# Designing a minibinder for an Abi family protein

A binder that covers an oily surface must also accommodate the charges scattered through it, because taking a charged group out of water is costly unless it finds a partner. This helical site on an Abi family protein from Paraburkholderia polaris posed that problem, with aromatic and aliphatic side chains lying beside arginines and aspartates.

Target sequence: MDDFQDGATFRLAVDFYDFDRALRLLVLDAIERIEVAVRVDVAHLLGRRHRLAHECAVLLDARFQHAERLKRYNDGVQKKAKEDFVAHHIQRYAGRMPIWVATETWDFGLLSKFYAGMKYGDQGRIAQCYGVDGPTLESRLRALNFVRNVSAHHSRL

Starting binder, 66 residues: MEKEIEKLAVKKFKQEVLEAMADDDDDDDDDDRSKTVNDILFLIASKGGKSPLAKSFFNLFKEIFR

Computed backbone of the complex, before any changes:
């Protein structure tokens, strides 16, 4: 007697799951596009000055803990060392990848923290491309990282 | 009925983001966080392309969170 109602409830649950999954995948795709754009801008701005700018504390904000950031970067490189892309570049550059290669190994969280550690003027130069000031872009990248993490948790289901 | 399920999913998604932000940061008040998340979701919708899903998400978001 309740088969029709149970079928309708099951359909609603399936519809919710399907839409929620599609929404999270759309969000992850959009965030990836933003991530790539910001990586290119960072690598371009700082790479003009020094090919290893991501390792040069003098090019970055002195108040930021760059030793901790660099450790996270190096740990990430070691975890990815068996990937063909990373392994090739480690061998080619003797383990010291130029910034335009190194940024390809960063996750969004590391990109967000690196931007936060850039000098105020450099933040502003990048943020102009997005019509905002540097502090605003810093806040947006931090929030985007939370959105990405929330979106990714559901995709495992 | 289908639109109500979609509205629920969008609202639940935003709430999950707000909770994640509050857990990790000693940050701005709730109104400032909500405005920041709304701005980010509008930005994401603009980068989602012109697919029917991206348009549906953008319209639902505007309807719910104006």
């Amino acid at each position: 007697m309740d088969d029709f109602q149970d079928g309708a409830t099951f359909r609603l649950a399936v519809d919710f799951y399907d839409f929620d999954r599609a929404l999270r995948l759309l969000v992850l795709d959009a965030i990836e596009r933003i991530e790539v754009a910001v990586r290119v801008d960072v690598a371009h701005l700082l790479g003009r000055r020094h090919r290893l700018a991501h390792e040069c504390a003098v090019l970055l904000d002195a108040r930021f803990q760059h030793a901790e950031r660099l450790k996270r970067y190096n740990d990430g490189v070691q975890k990815k060392a068996k990937e063909d892309f990373v392994a090739h570049h480690i061998q080619r550059y003797a383990g010291r990848m130029p910034i335009w290669v190194a940024t390809e190994t960063w996750d969004f969280g590391l990109l967000s923290k690196f931007y936060a550690g850039m000098k105020y003027g450099d933040q502003g130069r990048i943020a102009q491309c997005y019509g905002v000031d540097g502090p605003t872009l810093e806040s947006r990248l931090r929030a985007l990282n939370f959105v990405r993490n929330v979106s990714a948790h559901h995709s495992r289901l | 009925m289908e639109k109500e399920i979609e509205k629920l999913a969008v609202k639940k998604f935003k709430q999950e983001v707000l909770e994640a932000m509050a857990d990790d940061d000693d940050d701005d008040d709730d109104d400032d966080r909500s405005k920041t998340v709304n701005d980010i979701l509008f930005l994401i919708a603009s980068k989602g392309g012109k697919s029917p899903l991206a348009k549906s998400f953008f319209n639902l978001f505007k309807e719910i969170f104006r």

Nothing was measured in the laboratory, and every structure and outcome described here is a computed prediction.

In the starting model, the binder's first helix ran from target F16 and F19 toward V150 and F146. Its second helix lay against target I31, I34 and L144, and its third against L23 and L26. Mutated positions always belong to the binder.

## Trial 1: K12→R

With K12→R, the complex was predicted to be about as stable as the starting one. The lysine had sat near the like charge of target R24, whereas the arginine rested against target F16. That apparently friendlier setting brought no clear gain, and the lysine stayed.

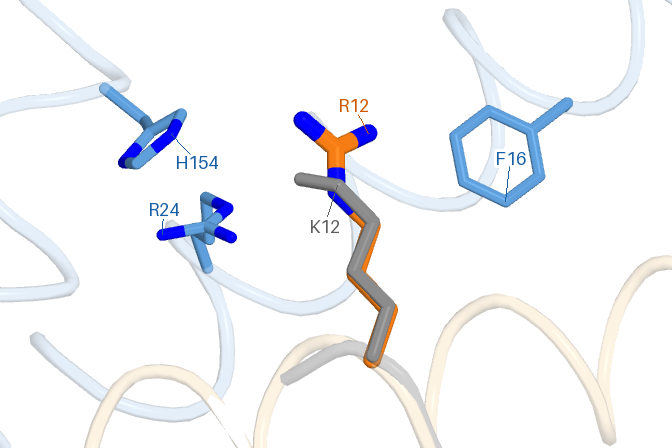
K12→R with target F16, R24 and H154, showing the old side chain in gray, the new one in orange and target residues in blue. Dashes in these pictures mark polar contacts in a single prediction; the description keeps to bonds found in a majority of the models.

## Trial 2: A20→S/I44→G/S51→Q

The A20→S/I44→G/S51→Q variant, modelled with the target, seemed a weaker binder, and its placement was uncertain. Binder A20 had only grazed the target and loop residue S51 had no lasting contact, but I44 had nestled among target V27, A30, I31 and L144. Glycine removes that side chain and tends to loosen helices, making it the likeliest cause, though it was not tested alone.

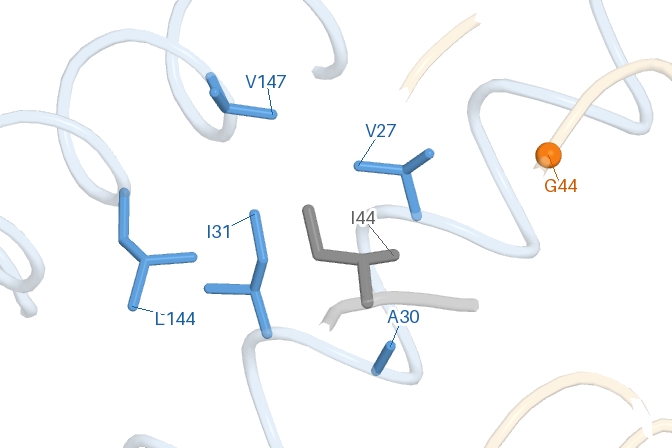
I44→G, with the variant laid onto the earlier pose, beside target V27, A30, I31, L144 and V147.

## Trial 3: E6→A/A9→E/E16→R

What E6→A/A9→E/E16→R did to predicted binding was reduce it, leaving no reliable pose. Binder E6 and A9 had both touched target F19, and E16 had formed a salt bridge with target R24. Reversing that charge could have created repulsion, while glutamate at position 9 may have been awkward beside aromatic rings.

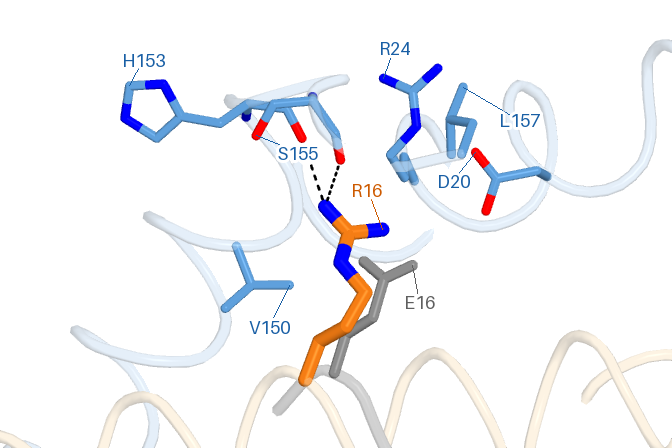
E16→R with target D20, R24, V150 and H153.

## Trial 4: L8→Q

Given L8→Q, the complex was expected to be roughly as stable as before. The leucine had leaned on target F16, which the glutamine hardly reached, suggesting that this contact was peripheral. The mutation was not kept.

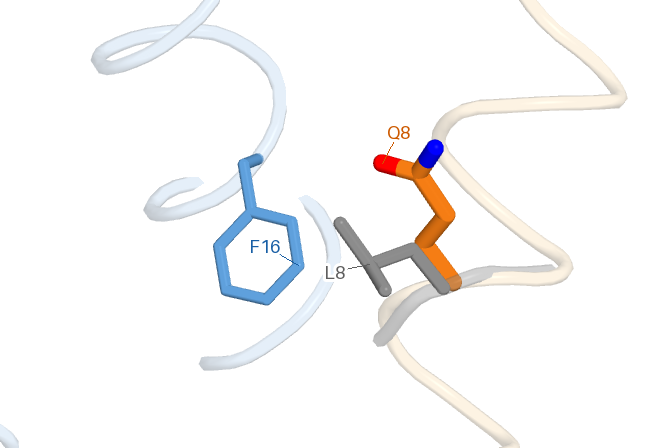
L8→Q with target F16.

## Trial 5: I40→T

The I40→T variant was modelled as a stronger binder and became the best design so far. The isoleucine, in the second helix, had touched target R140, A143 and L144, and the threonine retained the latter two. Meanwhile binder D39 settled against target R140, and binder I44 reached target V147. The smaller side chain may have let the helix seat more comfortably.

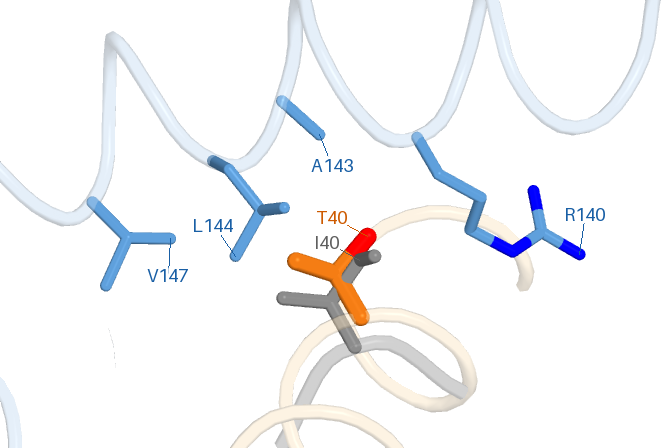
I40→T with target R140, A143, L144 and V147.

## Trial 6: F13→L/T36→E/L43→F

The effect of F13→L/T36→E/L43→F on predicted binding was to improve it, and all three mutations were carried forward. Binder F13 had lain among target L23, R24, V27, V147, V150 and S151, a region the leucine only brushed. In the second helix, however, E36 hydrogen-bonded to target S139, which the threonine had scarcely touched. Binder F43 kept the leucine's contact with target I34 and extended to Y130, R140 and L144.

Binder T40 also met target R140, while binder D39 lost its contact and salt bridge there. Gains along the second helix plausibly outweighed the losses, but no single mutation could be credited.

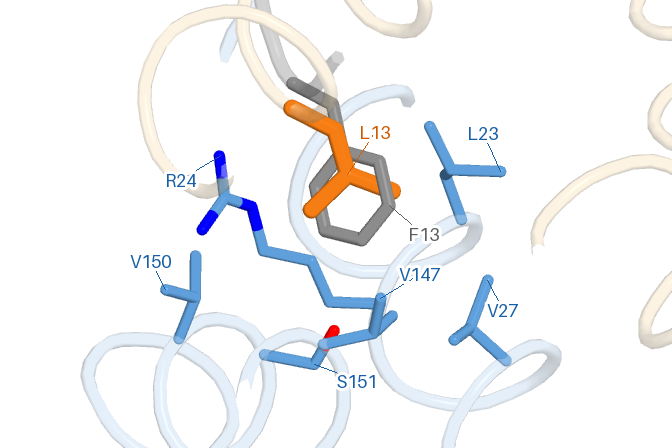
F13→L with target L23, R24, V27, V147, V150 and S151.

## Trial 7: K12→R

When this newer binder acquired K12→R, the computed stability of the complex hardly moved. Both side chains lay against target F16 and near the positive charge of target R24, so the swap left the local chemistry intact. The lysine again stayed.

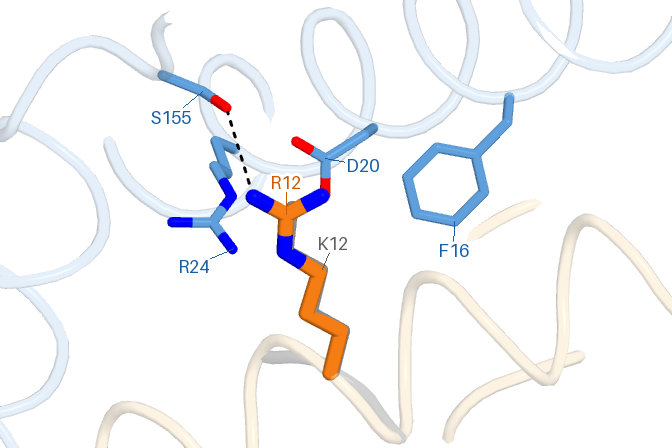
K12→R with target F16, D20, R24 and S155.

## Trial 8: E16→W/K47→V/F58→W

The E16→W/K47→V/F58→W variant appeared in the model to be a far weaker binder, with no dependable pose. Binder E16 had paired with target R24, K47 had lain against target I34, and F58 against target L26. Bulky tryptophans may have crowded the interface, and valine lacks lysine's reach, but these effects could not be separated.

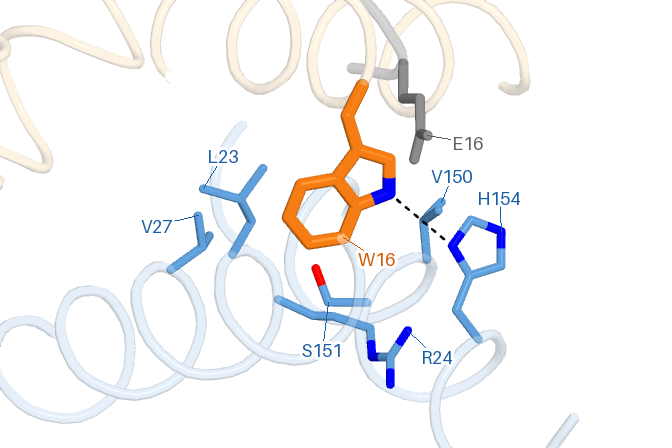
E16→W with target L23, R24, V150 and H154.

## Trial 9: E6→M

Relative to the best design so far, E6→M improved predicted binding, and it was adopted. Both side chains touched target F19, but methionine's flexible, nonpolar chain probably suited the ring better than a carboxylate did. Elsewhere, binder K12 gained a salt bridge with target D20, binder K47 reached target Y130, and binder L53 joined the packing around target F19.

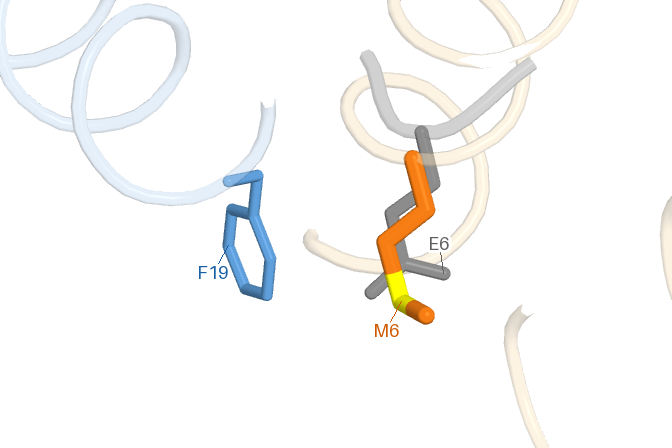
E6→M with target F19.

## Trial 10: E36→I/K47→Q/F57→M

With E36→I/K47→Q/F57→M, the complex was predicted to be much less stable. In the best design so far, E36 hydrogen-bonded to target S139 and the R140 backbone, and formed a salt bridge with R140. Isoleucine could do none of this. Binder Q47 kept target I34 but lost Y130, and binder M57 kept target L23 and L26 but lost F19. Any of these losses may have contributed.

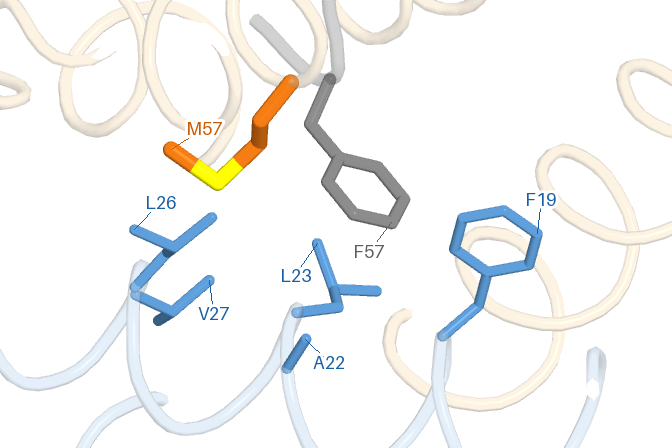
F57→M with target F19, A22, L23, L26 and V27.

## Trial 11: L53→E

The modelled L53→E variant looked a much weaker binder. The leucine, in the third helix, had rested on target F19 and L26, whereas the glutamate made no lasting contact. Binder L13 also lost target L23, and binder A54 lost target L26. This lone mutation suggested that a charge on the oily patch could unsettle the packing around it.

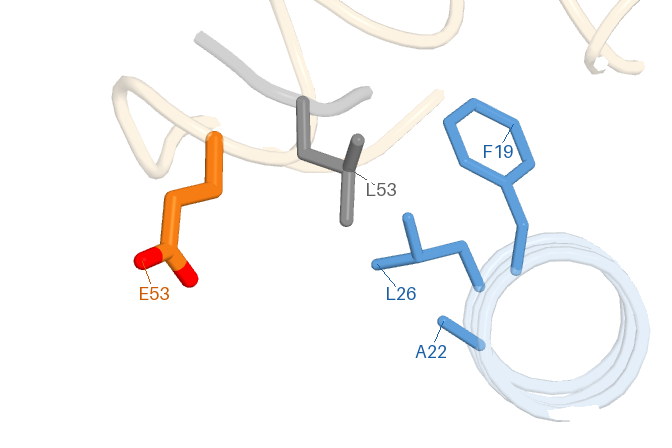
L53→E with target F19, A22 and L26.

## Trial 12: A20→P/E36→K/G48→Y

What A20→P/E36→K/G48→Y did to computed binding was cut it sharply, and the binder could not be placed with confidence. Binder A20 and G48 had only skimmed the target, but proline disrupts helices and tyrosine may not have fitted a loop position held by glycine. Lysine at position 36 also replaced the partner of target R140 with a like charge. Each was a plausible cause.

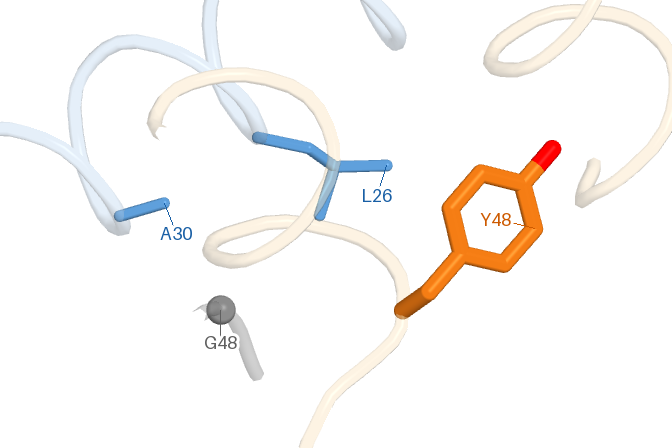
G48→Y, with the variant laid onto the earlier pose, beside target L26 and A30.

## Trial 13: K12→I/E16→Q/A20→K

Given K12→I/E16→Q/A20→K, the complex was expected to be about as stable as before, and the set was not kept. Binder I12 still touched target F16, shedding both the salt bridge to D20 and the like-charge pairing with R24. Binder Q16 replaced its salt bridge to target R24 with a hydrogen bond and lost the bond to target H154, while binder K20 leaned on target V150. In this combination, position 16 apparently did not need a negative charge.

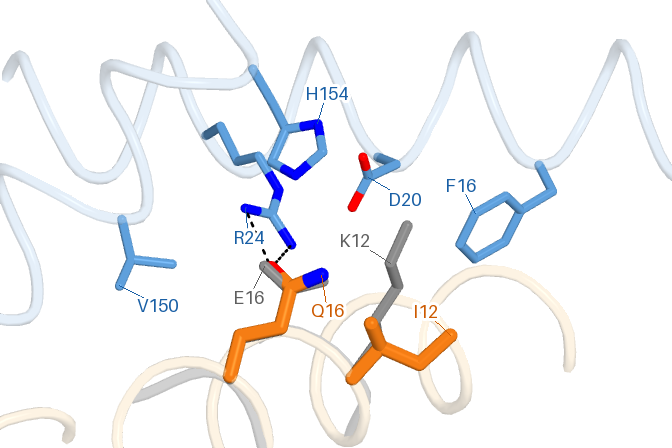
E16→Q and K12→I with target F16, D20, R24, V150 and H154.

## Trial 14: L13→P

The L13→P variant was predicted to be a far weaker binder and had no trustworthy pose. The leucine had touched target L23 from the middle of the first helix. Proline lacks the backbone NH that a helix needs, so it probably distorted a segment carrying much of the interface.

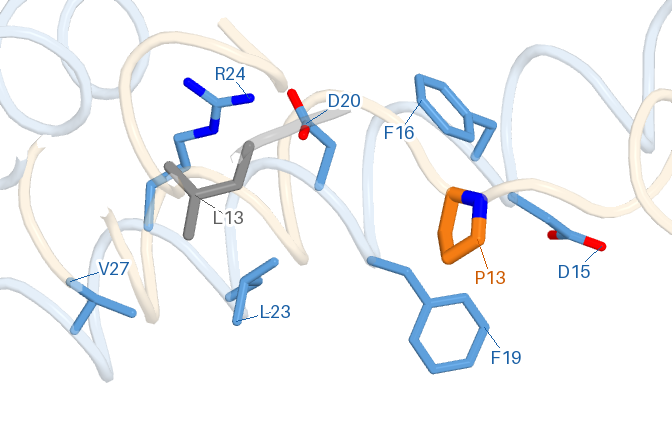
L13→P, with the variant laid onto the earlier pose, beside target F16, F19, L23, R24 and V27.

## Trial 15: E36→H

The effect of E36→H on predicted binding was essentially nil, and the glutamate stayed. Histidine gave up the salt bridge to target R140 but hydrogen-bonded to target S139, including its backbone, and lay against R140 and A143. Hydrogen bonding and a close fit seemed able to substitute for charge here.

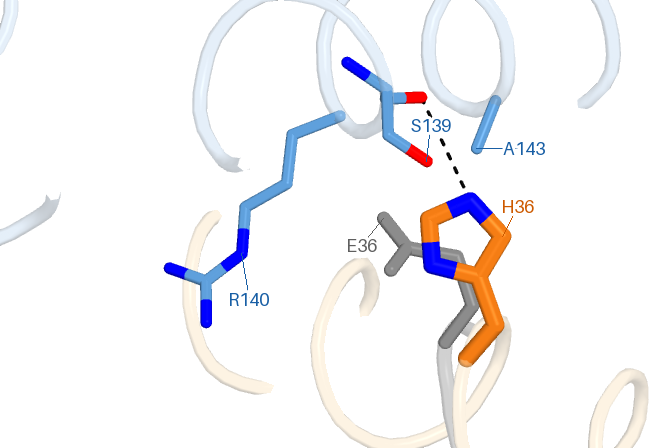
E36→H with target S139, R140 and A143.

## Trial 16: A9→N

With A9→N, the modelled complex was about as stable as before, so the alanine remained. It had touched target D20, and the asparagine added packing on target F16 and F19 and a hydrogen bond to the F16 backbone. Binder K12 lost its salt bridge to target D20 and binder F57 lost target L26, perhaps cancelling those gains.

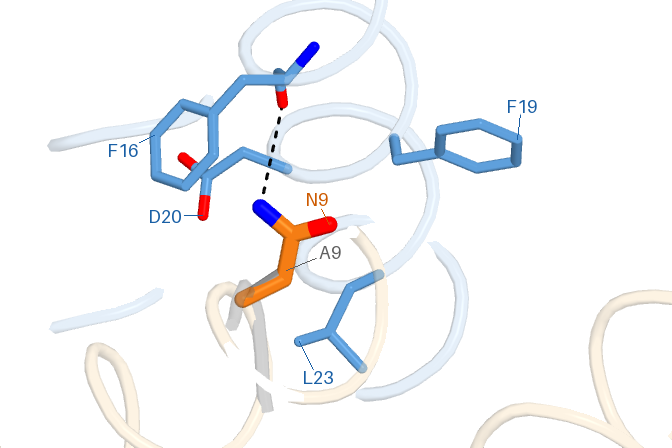
A9→N with target F16, F19, D20 and L23.

## Trial 17: E2→M/V17→T/G49→K

The E2→M/V17→T/G49→K variant seemed no different as a binder in the prediction and was not adopted. Binder M2 touched target F19 as the glutamate had. Binder T17 kept target V147 but traded V150 for F146, and loop residue K49 reached target D29, which the glycine had only grazed. Binder K47 lost target Y130 and binder L53 lost target F19, so contacts shifted without evident benefit.

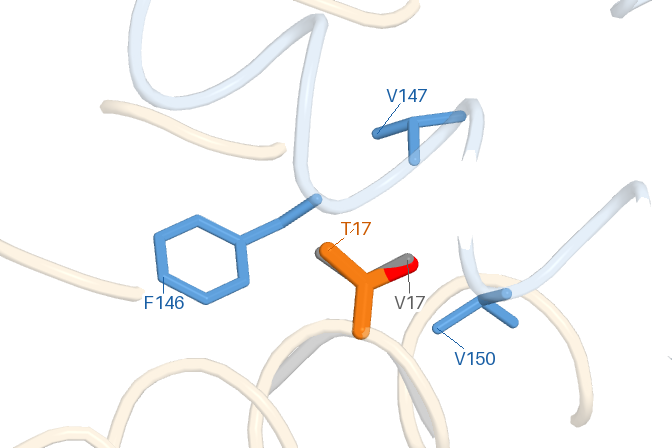
V17→T with target F146, V147 and V150.

## What this target wants from a binder

The best design overall came from trial 9 and carried E6→M/F13→L/T36→E/I40→T/L43→F. It was predicted to bind far better than the start, with a confidently modelled interface.

Final binder: MEKEIMKLAVKKLKQEVLEAMADDDDDDDDDDRSKEVNDTLFFIASKGGKSPLAKSFFNLFKEIFR

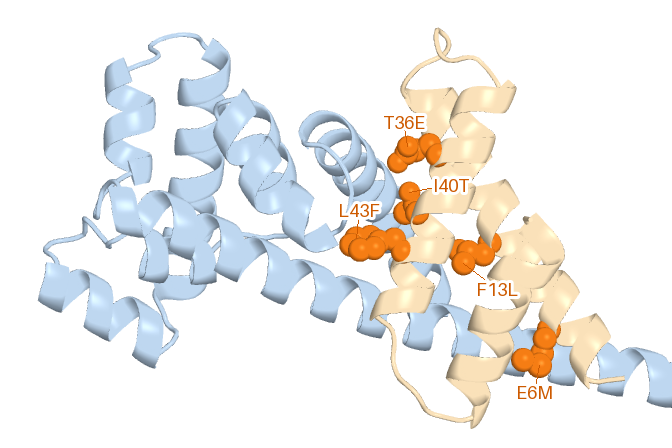
The final complex, with the target in pale blue, the binder in pale orange and side chains that differ from the start as orange spheres.

The predictions favored nonpolar cover for target F19, L23 and L26, supplied by binder M6, L13, L53, F57, F58 and F61. The clearest evidence was for methionine over glutamate at position 6 and leucine over glutamate at position 53. Binder I5 covered target F16, while binder V17 and M21 extended the packing to target V147, V150 and F146.

Along the second helix, the favored arrangement placed a small threonine at position 40, an aromatic ring at 43 and a branched hydrophobe at 44, all around target L144, although only the threonine was tested alone. Polar partners suited the target's polar spots: glutamate or histidine at binder position 36 for target S139 and R140, and glutamate or possibly glutamine at binder position 16 for target R24. Binder positions 8, 9 and 12 tolerated some variation without gain.

The predictions argued most directly against a carboxylate on the oily patch and proline within the first helix. Evidence from combined mutations also cautioned against glycine at binder position 44, a bulky ring at 16, a purely nonpolar residue at 36, and positive charges facing target R24 from position 16 or target R140 from position 36.